# A nanobody at the surface of a Pseudomonas PDZ domain-containing protein

The starting design is a nanobody (VHH) that rests all three of its binding loops, CDR1 to CDR3, against a PDZ domain-containing protein from Pseudomonas.

Target sequence: MKGRFRLGAFVRNLNDLERQLLQINQGVVVRTIVDDSPAHKADVLLGDMLVAIDGEKISNEEGFTKMIAARRGQAVRLALIRNGTPLSKIIQVGK

Starting design: QVQLQESGGGLVQPGGSLRLSCAASGFLSSILVMYWVRQAPEKGLEWVSTIIIVDGATYYKDSVKGRFTVSRDNAKNTLYLQMNSLKPEDAAQYYCAALKQSGGGLEQYRGQGTQVTVSS

Residues are numbered sequentially along each chain, not by an antibody scheme. Every structure and binding outcome here is computed, and none is measured.

The binder's Leu32, Val33, Tyr35, Ile52 and Leu99 gather around two helical leucines of the target, Leu21 and Leu22. Beside them, binder Trp47 meets target Gln20, and binder Tyr59 meets target Gln23. Elsewhere, binder Ser30 lies against target Asn83, while CDR3 contributes hydrogen bonds through Gln101 and Gly104 and further packing through Leu106.

## Either side of the target helix

Leu106Arg, in the binder's CDR3, is predicted to strongly disfavor binding. The leucine packs against target Glu18 and Val29, whereas the arginine candidate cannot be placed reliably on the target. Glu18 might seem a good partner for a positive charge, but target Arg12 is also nearby, so repulsion and lost nonpolar packing are plausible causes.

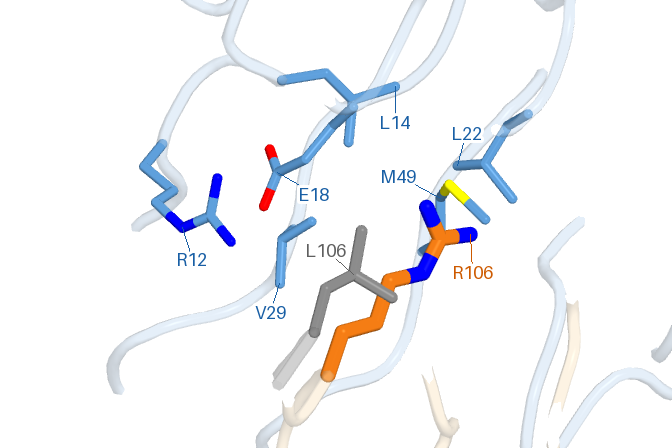
Leu106Arg laid onto the earlier design's pose, with the old side chain gray, the new one orange and target residues, including Arg12, Glu18 and Val29, blue. Dashes in these pictures mark polar contacts in a single prediction; the description keeps to bonds found in a majority of the models.

Ile52Arg, in CDR2, is predicted to enhance affinity. Isoleucine packs against target Leu22, while arginine hydrogen-bonds to the backbone of target Gln23, just past the helix. Binder Gly103 also gains a backbone hydrogen bond with target Gly47, and binder Val33 loses contact with target Leu21. The new polar contacts appear to outweigh the lost packing, and Arg52 is carried forward.

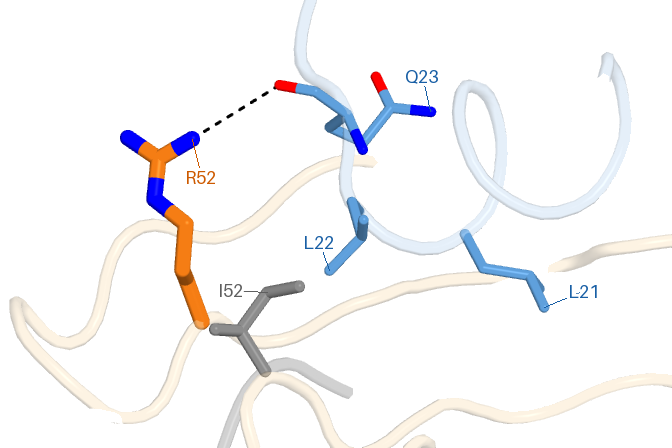
Ile52Arg beside target Leu21, Leu22 and Gln23.

## CDR3 and the target backbone

The binder bearing Gln101Ile is expected to hold the target far less well than the best design so far. Gln101 hydrogen-bonds to the backbone of target Gly47, Ile81, Asn83 and Gly84, and packs against Ile81 and Arg82. Its amide can both donate and accept hydrogen bonds. An isoleucine side chain does neither, which probably explains why no convincing complex emerges.

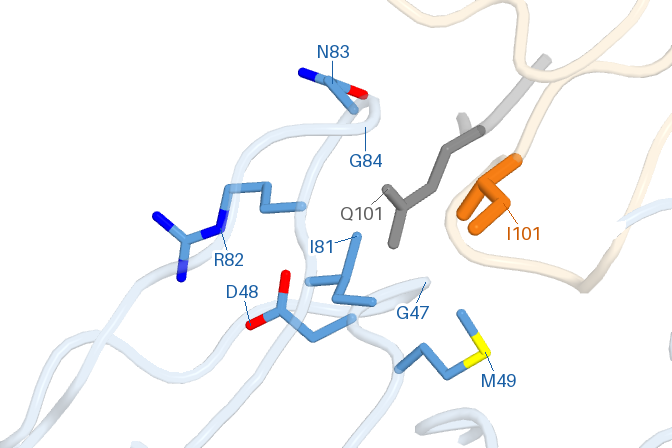
Gln101Ile among target Gly47, Ile81, Asn83 and Gly84.

For Gln101Phe + Gly105Tyr, the predicted binding outlook is strongly negative. Phenylalanine removes the amide, tyrosine adds a ring where glycine only grazes target Arg12, Val29 and Gly47, and the binder's placement becomes uncertain. Lost hydrogen bonds or crowding could be responsible, and this candidate does not separate the two substitutions.

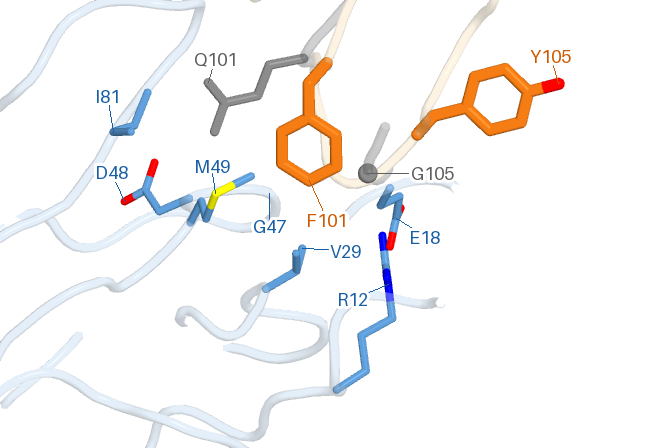
Gln101Phe + Gly105Tyr near target Arg12, Val29, Gly47 and Ile81.

After Gln101Met, the binder is predicted to bind much more loosely. Again, no dependable bound arrangement appears. Methionine is unbranched, flexible and close to glutamine in size, so the result suggests that filling the space is insufficient: the target backbone needs a polar partner.

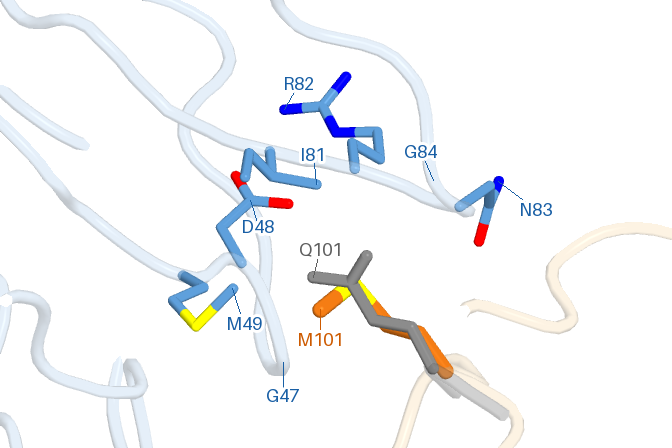
Gln101Met with target Gly47, Met49, Ile81 and Asn83.

The modelled interface for Arg52Ile + Gln101Gly is far worse than that of the best design so far. Both side chains that are replaced make hydrogen bonds to the target backbone, and without them the binder has no clear position. The starting design sits on the target with Ile52, which points to the missing glutamine as the larger problem.

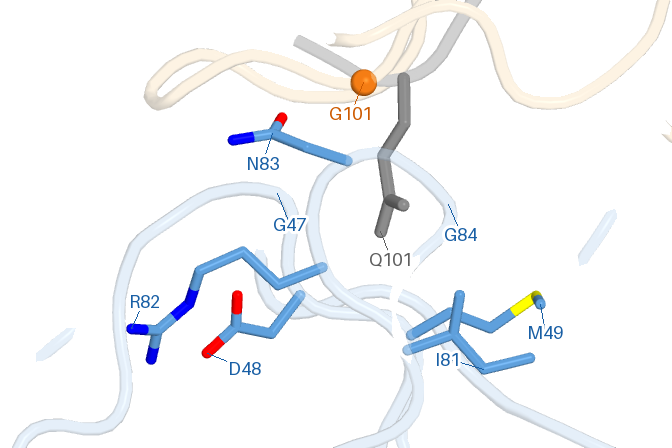
Gln101Gly beside target Gly47, Ile81, Arg82 and Gly84.

## CDR1 and the target loop at Asn83

Leu32Phe, in CDR1, is predicted to disfavor binding. The ring keeps leucine's contact with target Leu22 and also reaches Met49, Ile81 and Gly84, while binder Gln101 gains packing against target Asn83. These added contacts do not explain the decline, and they show that touching more of the target need not improve a design.

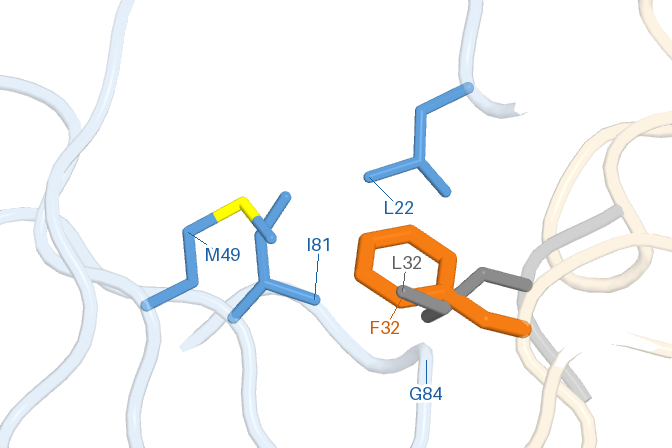
Leu32Phe among target Leu22, Met49, Ile81 and Gly84.

The Ser30Gly candidate is computed to be affinity-enhancing. In the best design so far, serine both packs against target Asn83 and hydrogen-bonds to it, whereas glycine scarcely reaches Asn83 or Gly84. The contacts alone would suggest a loss, but glycine's small size or backbone freedom may let CDR1 settle more comfortably. Gly30 is kept alongside Arg52.

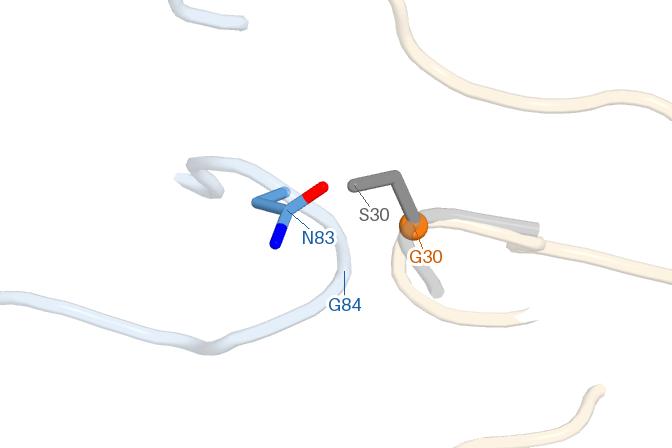
Ser30Gly next to target Asn83 and Gly84.

## CDR3 against the helical leucines

With Leu99Asp, the binder is expected to stick far less well than the best design so far. Leu99 rests on target Leu22, and the aspartate candidate yields no reliable complex. Burying a carboxylate against a leucine strips away its water without supplying a polar partner, a likely source of the penalty.

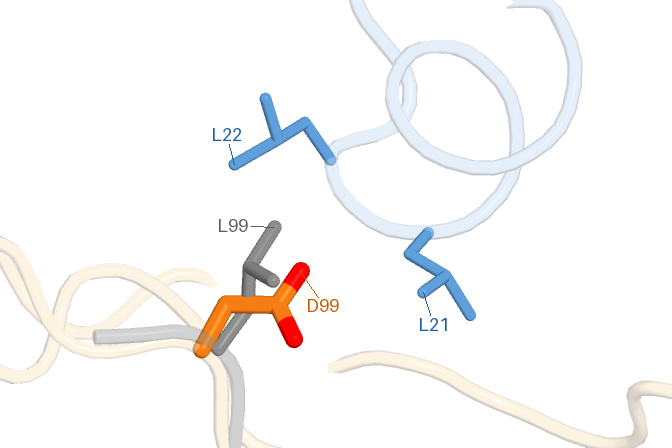
Leu99Asp laid onto the earlier design's pose, beside target Leu21 and Leu22.

The computed outlook for Leu99Phe is strongly unfavorable. Phenylalanine packs against target Glu18 and Leu22, and binder Arg52 regains its bond to the target Gln23 backbone, which is absent from the model of the best design so far. However, binder Trp47, Val54 and Gln108 lose their respective contacts with target Gln20, Pro86 and Leu21. The larger ring may shift the surrounding interface out of position.

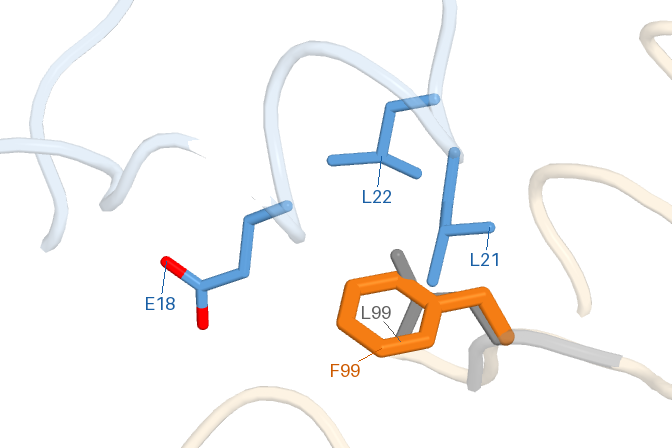
Leu99Phe against target Glu18, Leu21 and Leu22.

After Leu99Arg, predicted binding is much looser. The packing against target Leu22 gives way to a complex that cannot be modelled with confidence. With both charges and an aromatic ring faring badly, position 99 appears to need a nonpolar side chain of about leucine's size.

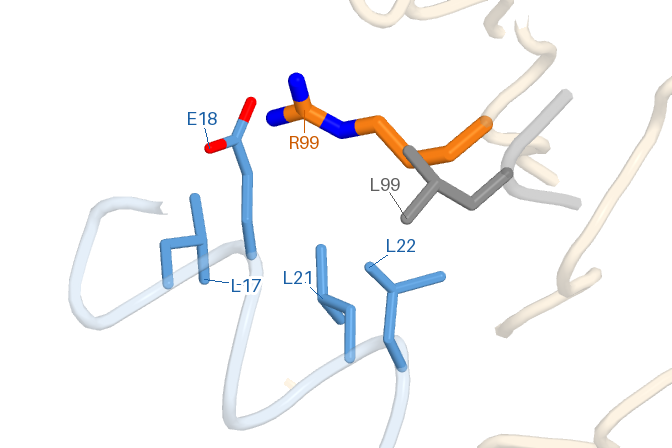
Leu99Arg near target Leu17, Glu18, Leu21 and Leu22.

## Around the edges of the helix patch

The modelled interface for Val54Trp + Gly103Arg is better than that of the best design so far. Valine in CDR2 touches only target Pro86, but tryptophan spans Leu22, Ile24, Ile81 and Pro86. In CDR3, arginine loses glycine's backbone hydrogen bond with target Gly47 and merely brushes Arg31, Leu46 and Gly47. Binder Arg52 also recovers its bond to target Gln23. Broader hydrophobic packing is a reasonable explanation, although neither substitution is tested alone. Both are carried forward.

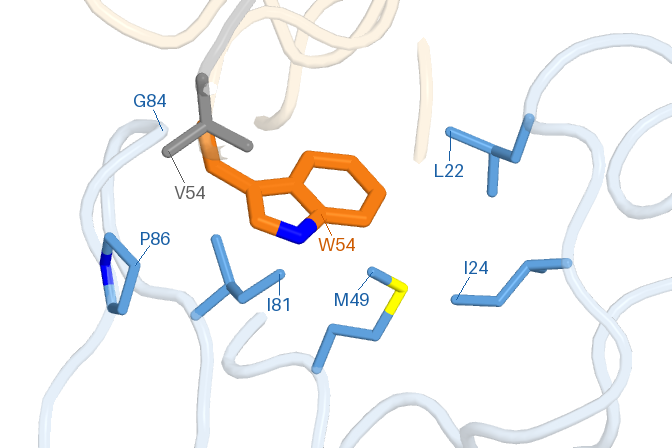
Val54Trp among target Leu22, Ile24, Ile81 and Pro86.

Leu106Lys, in CDR3, is predicted to work against binding. Lysine keeps the packing against target Glu18 and adds a salt bridge to it, but sits close to the like charge of target Arg12. Some packing is gained elsewhere, while binder Trp47 leaves target Gln20, and binder Thr50 and Gln101 lose hydrogen bonds to target Leu21 and Ile81, respectively. As with arginine, a positive charge here seems to cost more than it earns.

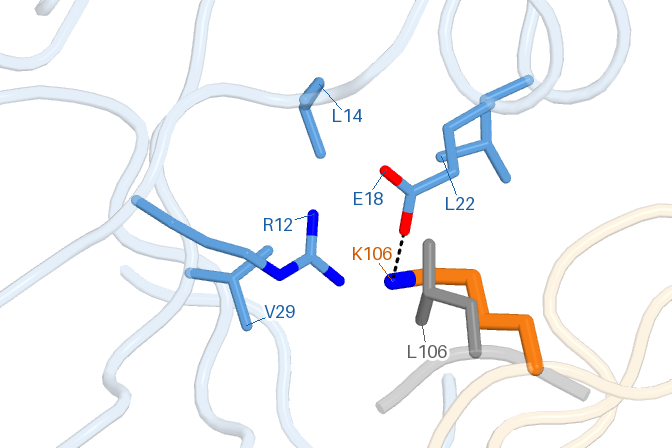
Leu106Lys with target Arg12, Glu18 and Val29.

Ile31Arg, in CDR1, is predicted to leave affinity about the same. Either side chain only skims target Gly84, which probably explains why so large a chemical change matters so little. The best design so far retains Ile31.

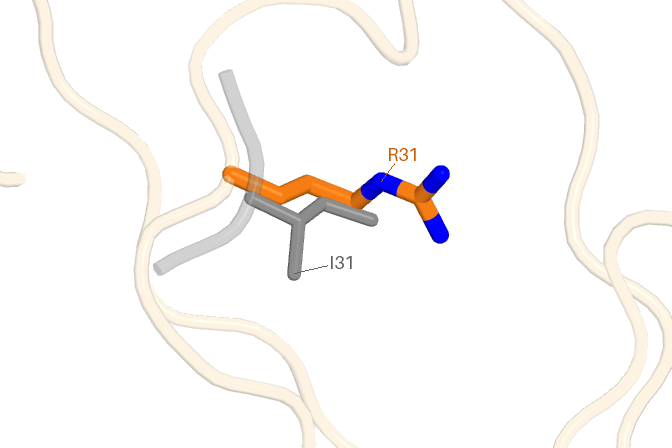
Ile31Arg, with no target residue close enough to be drawn.

## Contacts with target Leu21 and Leu22

The binder bearing Leu99Phe, now alongside Trp54 and Arg103, is expected to hold on far less well than the best design so far. The ring adds target Glu18 and Leu21 to the existing Leu22 contact, but binder Trp47 loses target Gln20 and binder Trp54 loses target Leu22. In both settings, extra bulk at position 99 seems to displace other contacts.

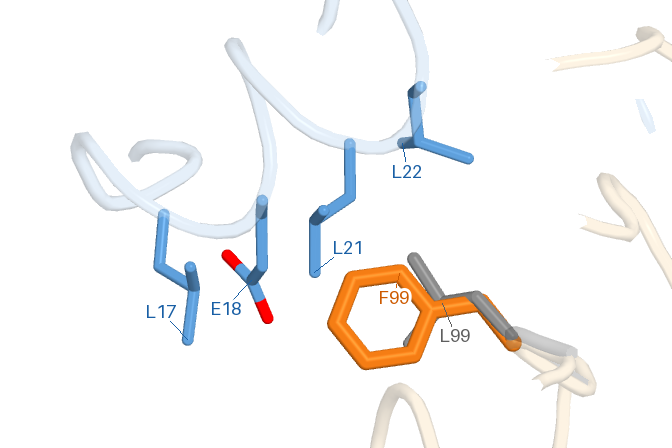
Leu99Phe beside target Leu17, Glu18, Leu21 and Leu22.

For Leu32Asp, the predicted outlook is strongly negative. Aspartate trades packing against target Leu22 for a hydrogen bond to the target Gly84 backbone, and binder Gln101 loses its own bond to that residue. Binder Trp54 also exchanges target Pro86 for Met49. The new bond is probably poor compensation for lost hydrophobic cover and a disturbed glutamine network.

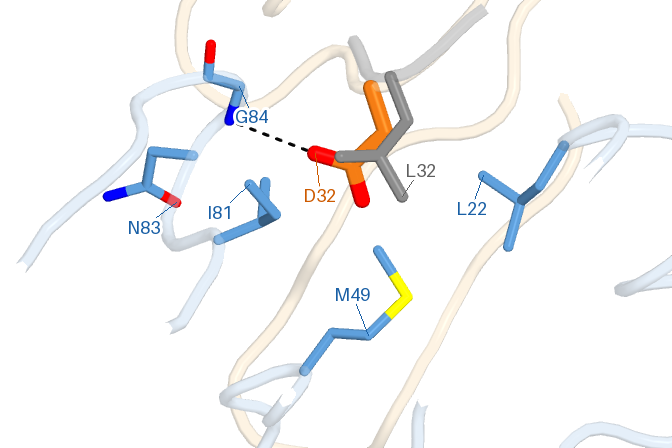
Leu32Asp near target Leu22, Met49, Asn83 and Gly84.

After Tyr35Gly + Thr50Arg, the binder is expected to bind far more weakly. Glycine gives up tyrosine's packing against target Leu21. Arginine keeps threonine's hydrogen bond to the Leu21 backbone, adds one to the target Gln20 backbone, and packs against Leu21 instead of Gln23. Binder Trp47 likewise shifts from target Gln20 and Gln23 to Leu21. A gap left by the ring, the bulk of arginine, or both could account for the result.

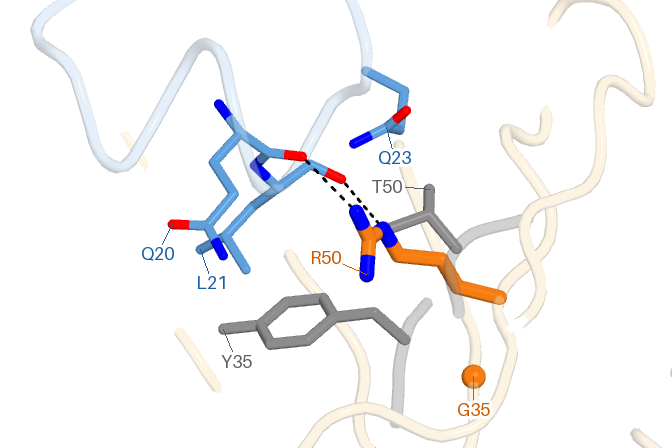
Tyr35Gly + Thr50Arg with target Gln20, Leu21 and Gln23.

## Beside target Asn83 and Gln23

Gly30His, in CDR1, is predicted to disfavor binding. Where glycine hardly touches the target, histidine packs against Asn83 and hydrogen-bonds to it. Serine makes the same kinds of contact and also trails glycine, supporting the idea that room or flexibility matters more here than that bond.

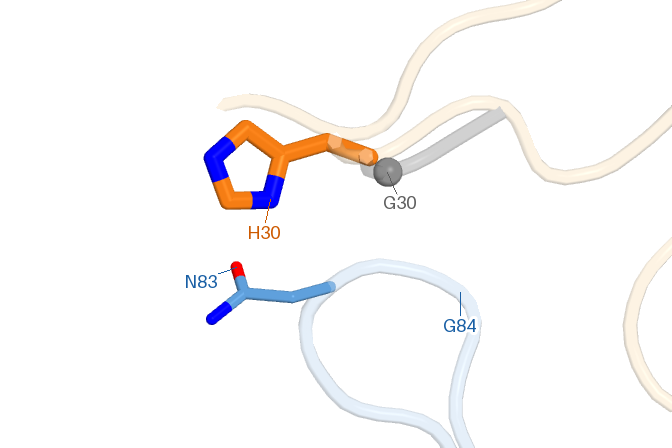
Gly30His beside target Asn83 and Gly84.

The computed interface for Gly30Thr + Tyr59Met is far poorer than that of the best design so far. Threonine adds packing against target Asn83, and methionine, like tyrosine, lies against target Gln23. The contacts do not explain so large a drop. It fits the preference for glycine at position 30, but losing the aromatic ring may also contribute.

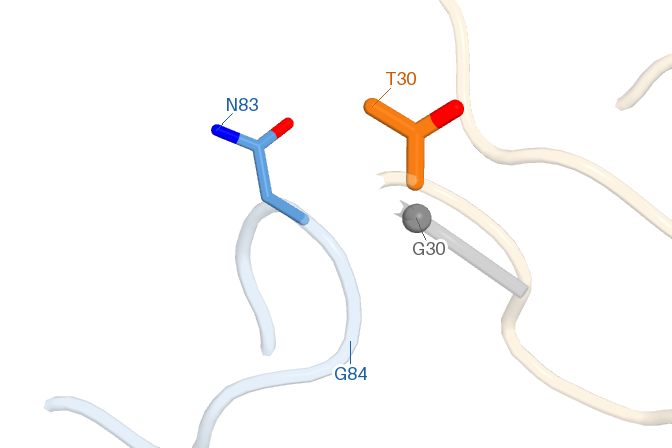
Gly30Thr next to target Asn83 and Gly84.

## The interface as a whole

The best design overall carries Ser30Gly + Ile52Arg + Val54Trp + Gly103Arg. It is predicted to bind far better than the starting design, and its interface is modelled with confidence.

Final design: QVQLQESGGGLVQPGGSLRLSCAASGFLSGILVMYWVRQAPEKGLEWVSTIRIWDGATYYKDSVKGRFTVSRDNAKNTLYLQMNSLKPEDAAQYYCAALKQSRGGLEQYRGQGTQVTVSS

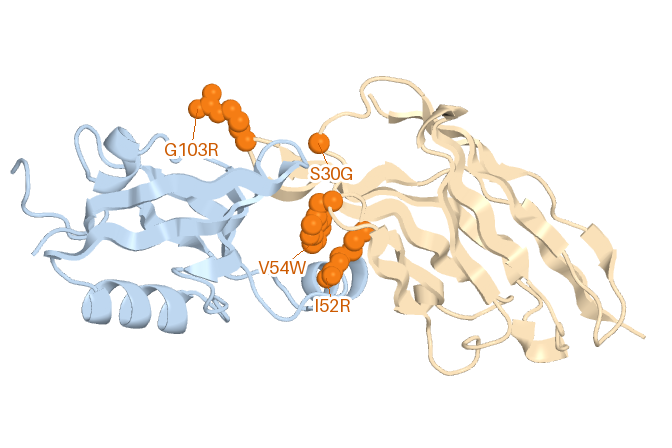
The whole final complex, with the target pale blue, the binder pale orange and the side chains that differ from the start as orange spheres.

The predictions favor a binder that combines close nonpolar packing on target Leu21 and Leu22 with hydrogen bonds to the target backbone. On the binder, leucines at positions 32 and 99 suit the helix, accompanied by Val33 and Tyr35. Position 101 calls for the amide of glutamine, position 52 does better with arginine's long hydrogen-bonding side chain than with isoleucine, and position 30 does best with glycine. Tryptophan at position 54 covers a broad hydrophobic patch, though its benefit is seen only together with Arg103.

The predictions argue against charge or aromatic bulk at binder position 99, aspartate or phenylalanine at 32, a positive charge in place of Leu106, and loss of the Gln101 amide. An added hydrogen bond or salt bridge is not favored when it comes at the expense of these existing contacts.